# Designing a nanobody against a FlgD/Vpr Ig-like domain

The target is a bacterial FlgD/Vpr Ig-like domain-containing protein.

Target sequence: MLTIDEDVLPEDFALHQNYPNPFNPTTQIQYDLPEDQFVNIVIYDVMGRNIRNLMNVNQTAGYHVIRWDARNDMGEGVAAGMYIYTIQAGEFNASKKMVLLK

Starting nanobody, numbered sequentially along its chain: EVQLVESGGGVVQPGGSLRLSCAASGFTISDKIMYWYRQAAGIERELIAAISLGGNTSYVDSVKGRFTISRDNSENTMYLQMNSLRAEDTGLYYCATDNDKSIFPDDDYWGQGTLVTVSS

A model of the two together, with the target as the first chain:
């Protein structure tokens, strides 16, 4: 039997808490795709303003990691504070908050 | 019921020190990220320091090296040691922690605030 745990796909969609949290200025966001999906990941501030469009592409099933460097879509560093990261992958939607301290 | 109660604010001269306390009840402080915010008159609250579940501390640049966040798990209390205080540090200081049921900061748990005045 040739079964290795690294080849096992996630059983469910998931969005994980970023690490490190708080972060300065780089953090990782992990998410799980049990099947291939078009994935949209966006960072908002607490006012609901769009800060950064991190991901907007098709991705294969698996365990995924993306980094955020605390920069907006114009490449400018953002202020310290709380931010919200969201994922949409098919019908799966989730949001979590993260804390930037510089 | 989660409650946070700040204390230790007061009037101090520039260069002085104060130690703020945040007594927590209704949860164990080592189970949640804990924050200090400050609010100067006419300005929105500013996150200034945080302590993670694992005890790692983080600070904004304006207080780094002058303020130290810590906690005493046996007293279920978080502290903010403020040294080398400046007039710009004047404001209301709040402790806070996340509400797992909401991503909105207004729904988080907040203390009442303790006033720090730095005046010559």

Nothing here is measured at the bench: every structure and every outcome is a computed prediction.

1. What happens if we make the replacements A50W/Y59F in the binder's CDR2? Predicted affinity falls. A50 lightly touches target P22 and L101, and Y59 grazes target L101 and K102. The variant has no reliable placement, so its contacts are unknown. Tryptophan may be too large for alanine's space, though Y59F could share the blame.

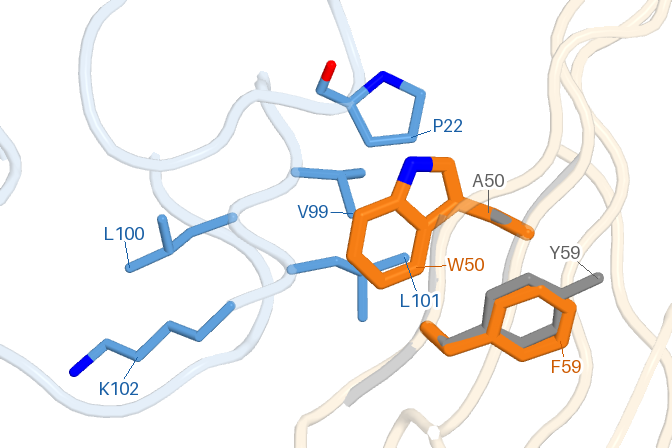
A50W/Y59F overlaid on the earlier pose, with old side chains gray, new ones orange, and target P22, V99, L100, L101 and K102 blue. The close-ups each come from a single predicted structure, whose polar contacts are dashed; the text counts only contacts that most of the models share.

2. How about S52Q/D98W, in CDR2 and CDR3? This design is a poorer predicted binder. S52 only brushes target N21 and P22, whereas D98 lies against target K97 and forms a salt bridge with it. The new pose is uncertain, but tryptophan cannot supply that negative charge, a plausible part of the loss.

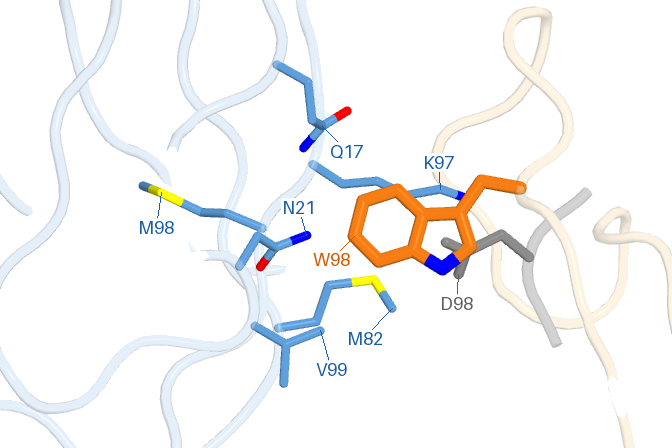
D98W among target residues including M82, K97 and V99.

3. What does F104M/P105R do in CDR3? It is expected to reduce affinity. F104 has no steady partner, while P105 rests against target V46. The new contacts are unresolved, but a long, charged arginine seems a poor neighbor for valine, and losing proline may loosen the loop.

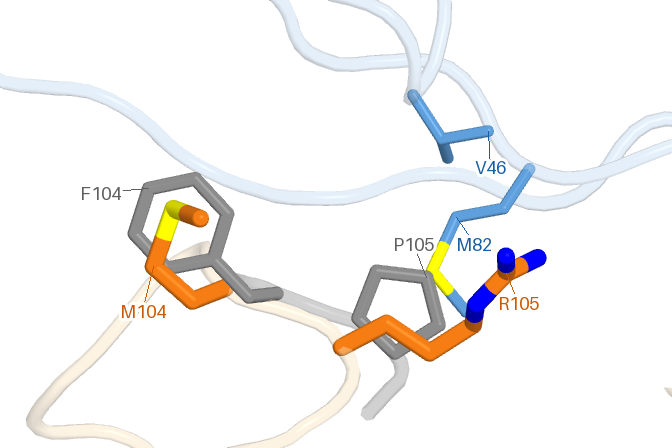
F104M/P105R beside target V46 and M82.

4. And if CDR2 takes G55P/S58T? The pair is predicted to be harmful. G55 makes no lasting contact, and S58 sits against target P22 and L101. Proline could distort the loop, or threonine's extra methyl could crowd the target; with no dependable pose, we cannot say which.

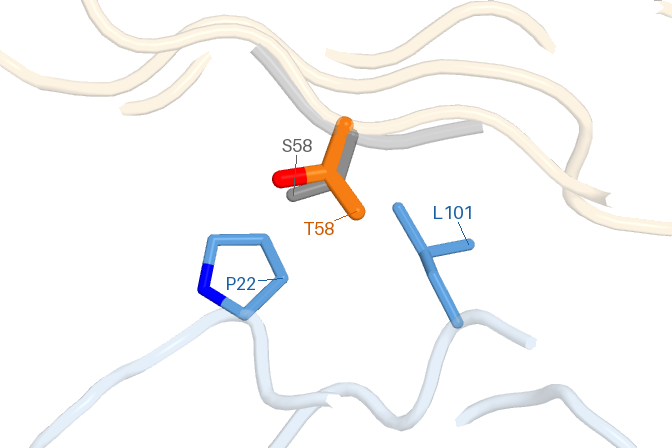
S58T beside target P22 and L101.

5. What should we expect from S102E alone, in CDR3? Predicted affinity drops. S102 skims target K97, so glutamate might seem a natural partner, yet the variant finds no settled position. The contacts do not explain this result: a nearby opposite charge does not guarantee a useful salt bridge.

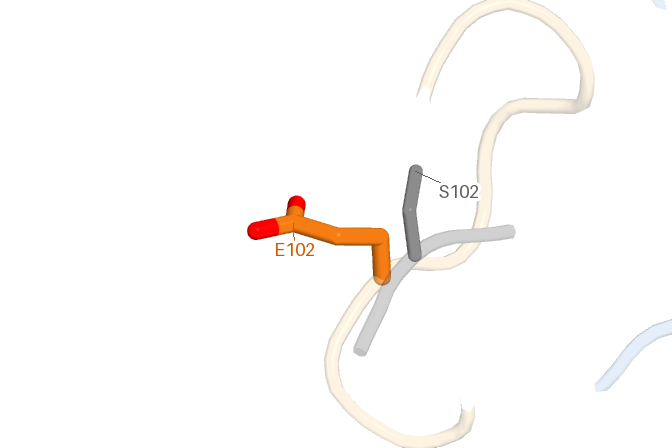
S102E, with no target residue close enough to draw.

6. How does the CDR3 replacement D108S fare? It gives a poorer predicted binder. D108 forms a salt bridge with target K97, which neutral serine cannot keep. Although the new geometry is unclear, this suggests that the charge matters even with binder D98 still present.

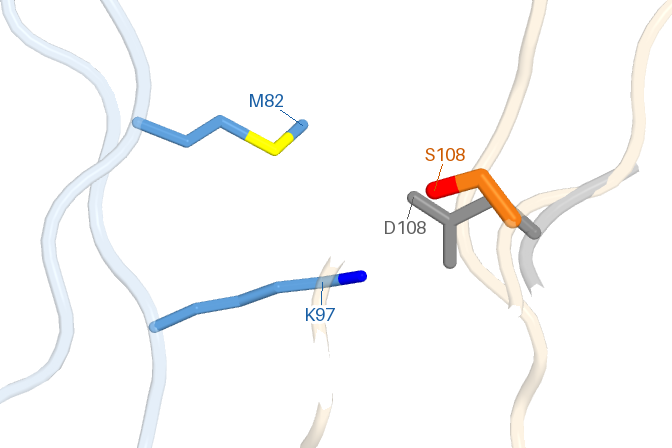
D108S overlaid on the earlier pose, with target M82 and K97.

7. What follows from Y35R/A50F, in CDR1 and CDR2? Affinity is expected to fall. Y35 lies against target M82 and V99, and A50 just reaches target P22 and L101. No clear complex emerges. Bringing a charge to a nonpolar patch could hurt, as could putting a ring where a methyl sat.

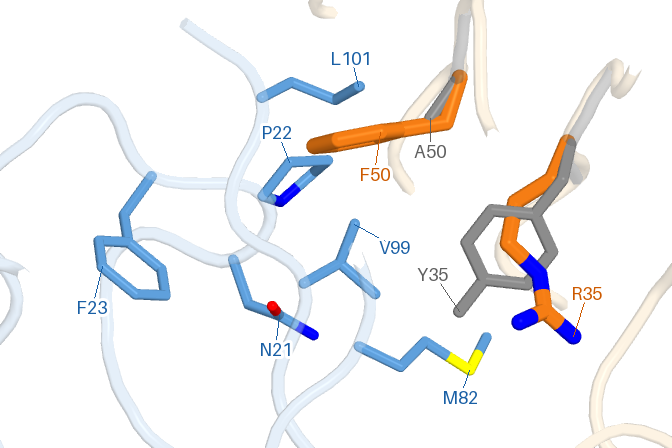
Y35R/A50F overlaid on the earlier pose, near target P22, M82, V99 and L101.

8. Where does S102Y/I103Q in CDR3 take us? To a poorer predicted binder. S102 has little contact with target K97, but I103 nestles against target strand residues I84, S95 and K96. Glutamine may be too polar there, though the pose is unreliable and tyrosine's effect cannot be separated.

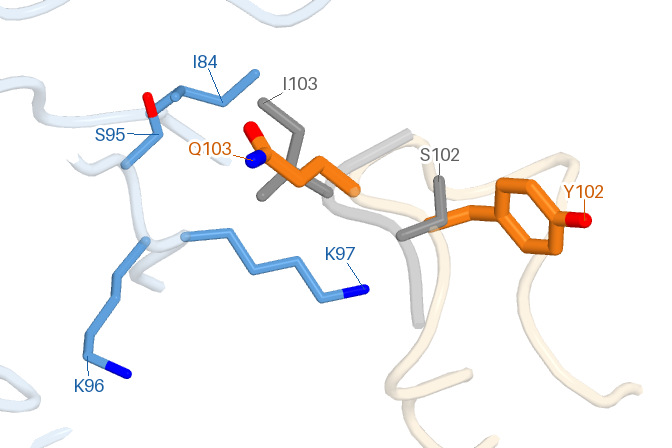
S102Y/I103Q with target I84, S95, K96 and K97.

9. What about I103D by itself? It is predicted to be harmful. Isoleucine's contacts with target I84, S95 and K96 give way to an undefined arrangement. Despite the nearby target lysines, this spot seems to prefer a nonpolar side chain, perhaps because stripping water from aspartate is costly.

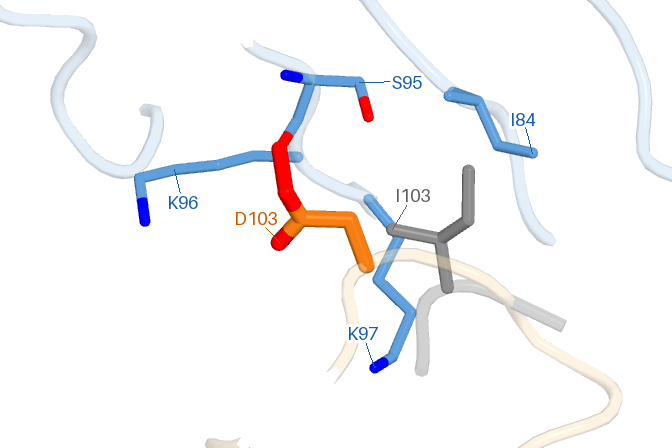
I103D with target I84, S95, K96 and K97.

10. Which way does P105W move things? Predicted affinity goes down. Proline fits against target V46, while the tryptophan variant cannot be placed with confidence. Hydrophobicity alone appears insufficient; compact size or a restrained backbone may be what counts.

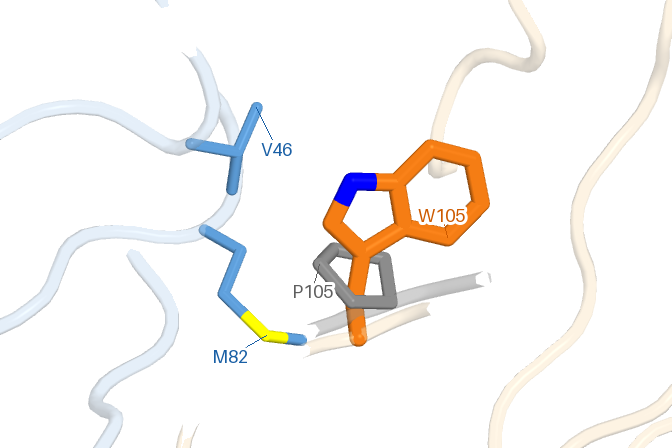
P105W beside target V46 and M82.

11. What is the effect of D98S? It is expected to reduce affinity. Aspartate both touches target K97 and pairs with its charge. Serine's contacts are undetermined, but it is too small to make crowding likely, which points to the missing salt bridge.

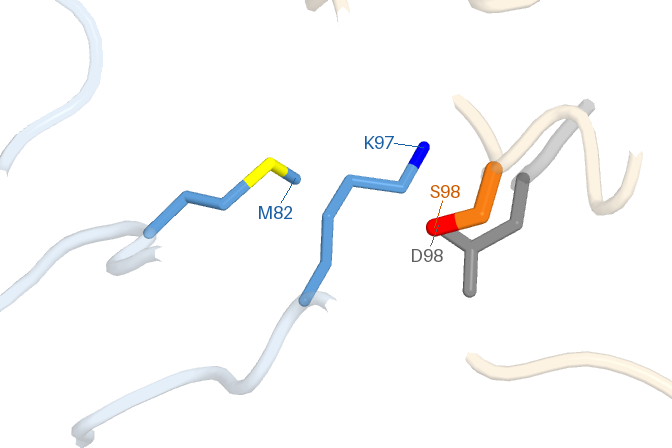
D98S with target M82 and K97.

12. And D98Y/D108W together? The design is a poorer predicted binder. Both aspartates that pair with target K97 are gone, and no trustworthy pose remains. Aromatic rings can interact favorably with lysine, but here they seem no substitute for carboxylates.

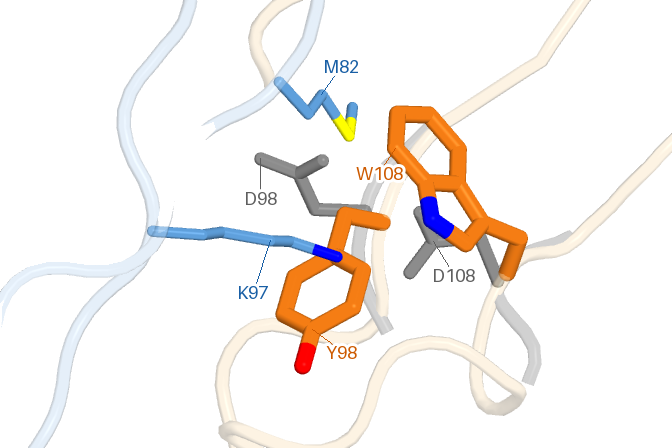
D98Y/D108W overlaid on the earlier pose, with target M82 and K97.

13. How does A50L/P105L compare with the best design so far, still the starting nanobody? Its predicted affinity is lower. A50 sits at the edge of target P22 and L101, and P105 meets target V46. Where the leucines settle is uncertain; both keep the nonpolar character, so added bulk or a more flexible CDR3 may be responsible.

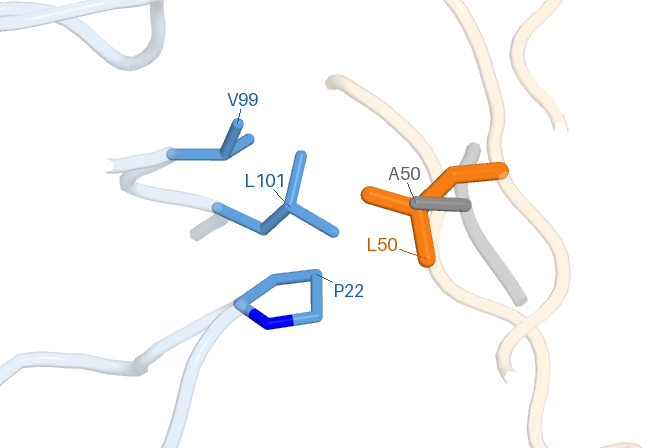
A50L with target P22, V99 and L101.

14. What happens with I103P? Predicted affinity rises. Proline keeps isoleucine's contacts with target I84, S95 and K96. Nearby, binder F104 now meets target I84 and binder P105 reaches target K97, while binder D98 loses its close packing with that lysine but retains the salt bridge. Unlike glutamine or aspartate, proline stays nonpolar, and its ring may hold CDR3 in a shape that suits the target. This becomes the best design so far.

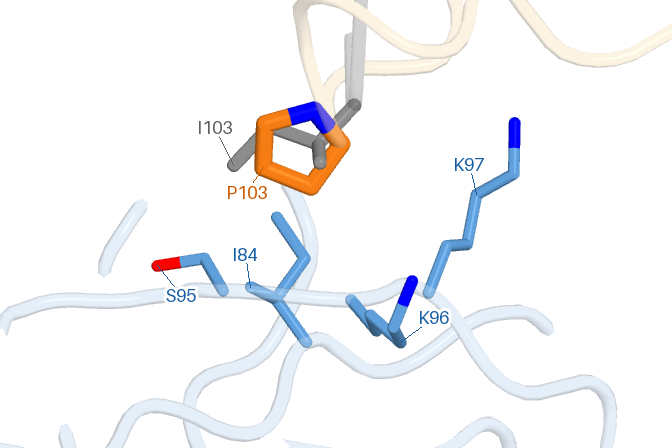
I103P with target I84, S95, K96 and K97.

15. Building on that design, what does P103N/P105M do? It makes a far poorer predicted binder. P103 covers target I84, S95 and K96, and P105 lies against target V46, M82 and K97. Without them, no stable placement is found. Removing both rings probably costs loop rigidity as well as fit, although their shares are unknown.

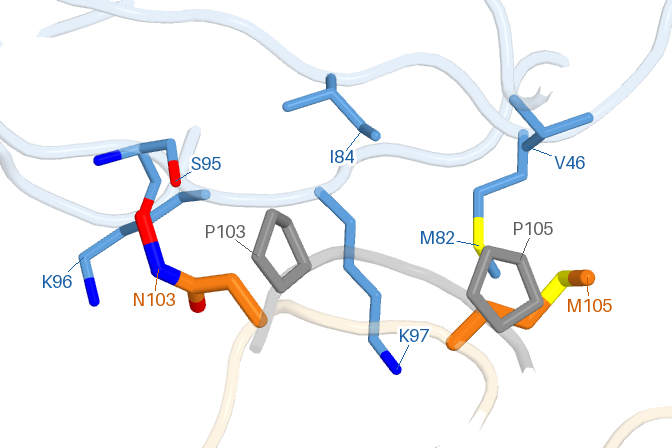
P103N/P105M with target V46, M82, I84, S95, K96 and K97.

16. What would you expect of S58G/F104Y, in CDR2 and CDR3? Predicted affinity rises sharply. S58 presses against target P22 and L101, whereas glycine only grazes these and target K102. Y104 keeps phenylalanine's contact with target I84. Around target K102, binder Y59 gains a backbone-to-backbone hydrogen bond, binder D61 gains a salt bridge, and binder K64 trades a hydrogen bond for packing. Binder I33 loses its contact with target P22. Removing the serine side chain may let the target's end draw closer, but tyrosine could also contribute. Both replacements are carried forward.

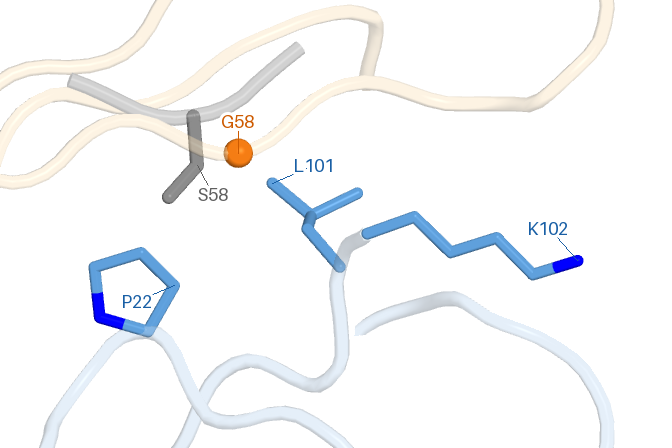
S58G with target P22, L101 and K102.

17. What comes of adding D31G/T57A, in CDR1 and CDR2? The pair is predicted to be helpful. Position 31 has no steady contact before or after, and position 57 stays on the fringe of target P22 and K102. Binder A50, however, now rests against target P22. The benefit may be indirect, through a small shift of the loops, and neither replacement can claim it alone. This is now the best design so far.

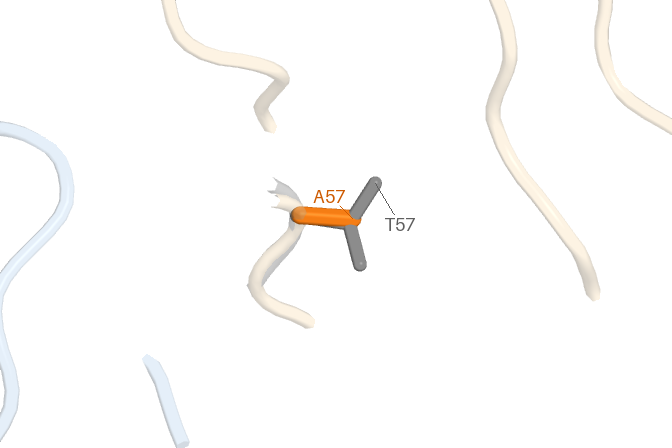
T57A, with no target residue near enough to show.

18. How does that design respond to D98G/Y104F? Predicted affinity falls steeply. D98 pairs with target K97 and Y104 leans on target I84; the variant's contacts cannot be assigned. Losing the salt bridge fits the earlier D98S result, but glycine's flexibility and the missing tyrosine hydroxyl may matter too.

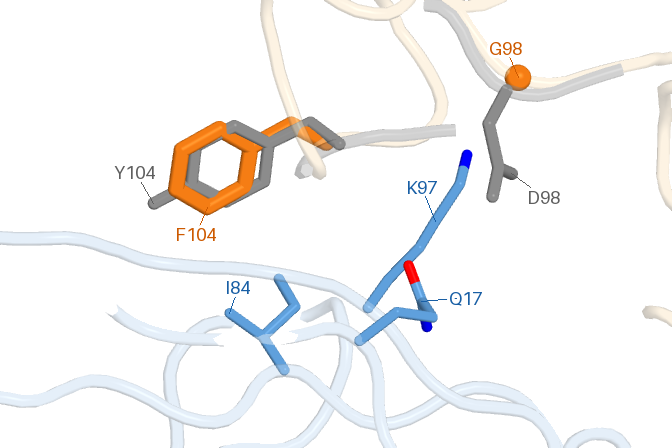
D98G/Y104F with target Q17, I84 and K97.

19. And if it takes Y59A/P105V instead? This is expected to reduce affinity greatly. Y59 shares a backbone hydrogen bond with target K102, and P105 contacts target V46, M82 and K97. The new pose is doubtful. Alanine could in principle keep a backbone bond, so suspicion falls on the lost proline, though the tyrosine ring may help position its own backbone.

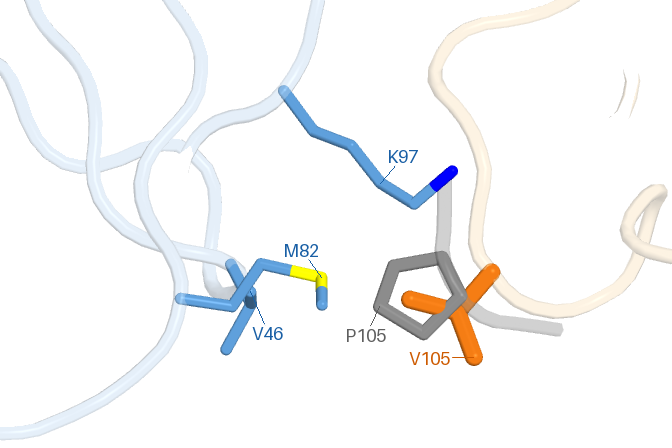
P105V with target V46, M82 and K97.

The best design overall is design 17, which carries D31G/T57A/S58G/I103P/F104Y and is a far better predicted binder than the starting nanobody.

Final sequence: EVQLVESGGGVVQPGGSLRLSCAASGFTISGKIMYWYRQAAGIERELIAAISLGGNAGYVDSVKGRFTISRDNSENTMYLQMNSLRAEDTGLYYCATDNDKSPYPDDDYWGQGTLVTVSS

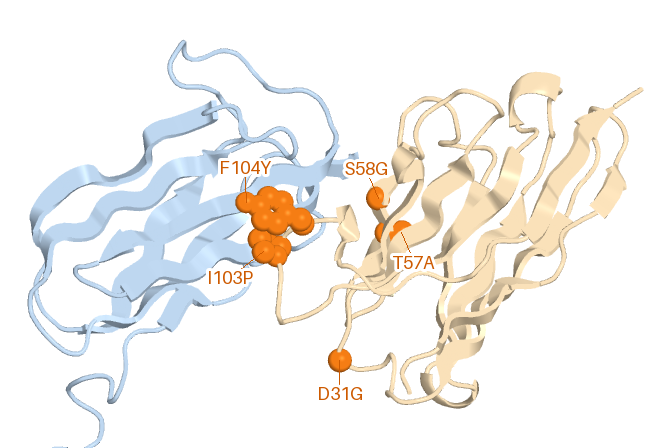
The final complex, with the target pale blue, the binder pale orange and side chains that differ from the start as orange spheres.

So what does this target want from a binder? The predictions favor aspartates at binder positions 98 and 108, both paired with target K97. Beside them, they favor compact, rigid, nonpolar residues: binder P103 against target I84, S95 and K96, and binder P105 against target V46, M82 and K97. Binder Y104 adds an aromatic ring at target I84, while binder Y35, Y37 and L47 together cover the hydrophobic surface of target M82, V99 and L101.

In CDR2, the predictions favor small residues near target P22 and L101, namely A50, A57 and G58, with the backbone of binder Y59 bonded to target K102. That preference is less certain, because these positions change only in paired replacements. The predictions argue against removing either aspartate, placing polar or charged residues at binder position 103, giving up binder P105, adding bulk at binder position 50, or adding an acid simply because a target lysine is nearby.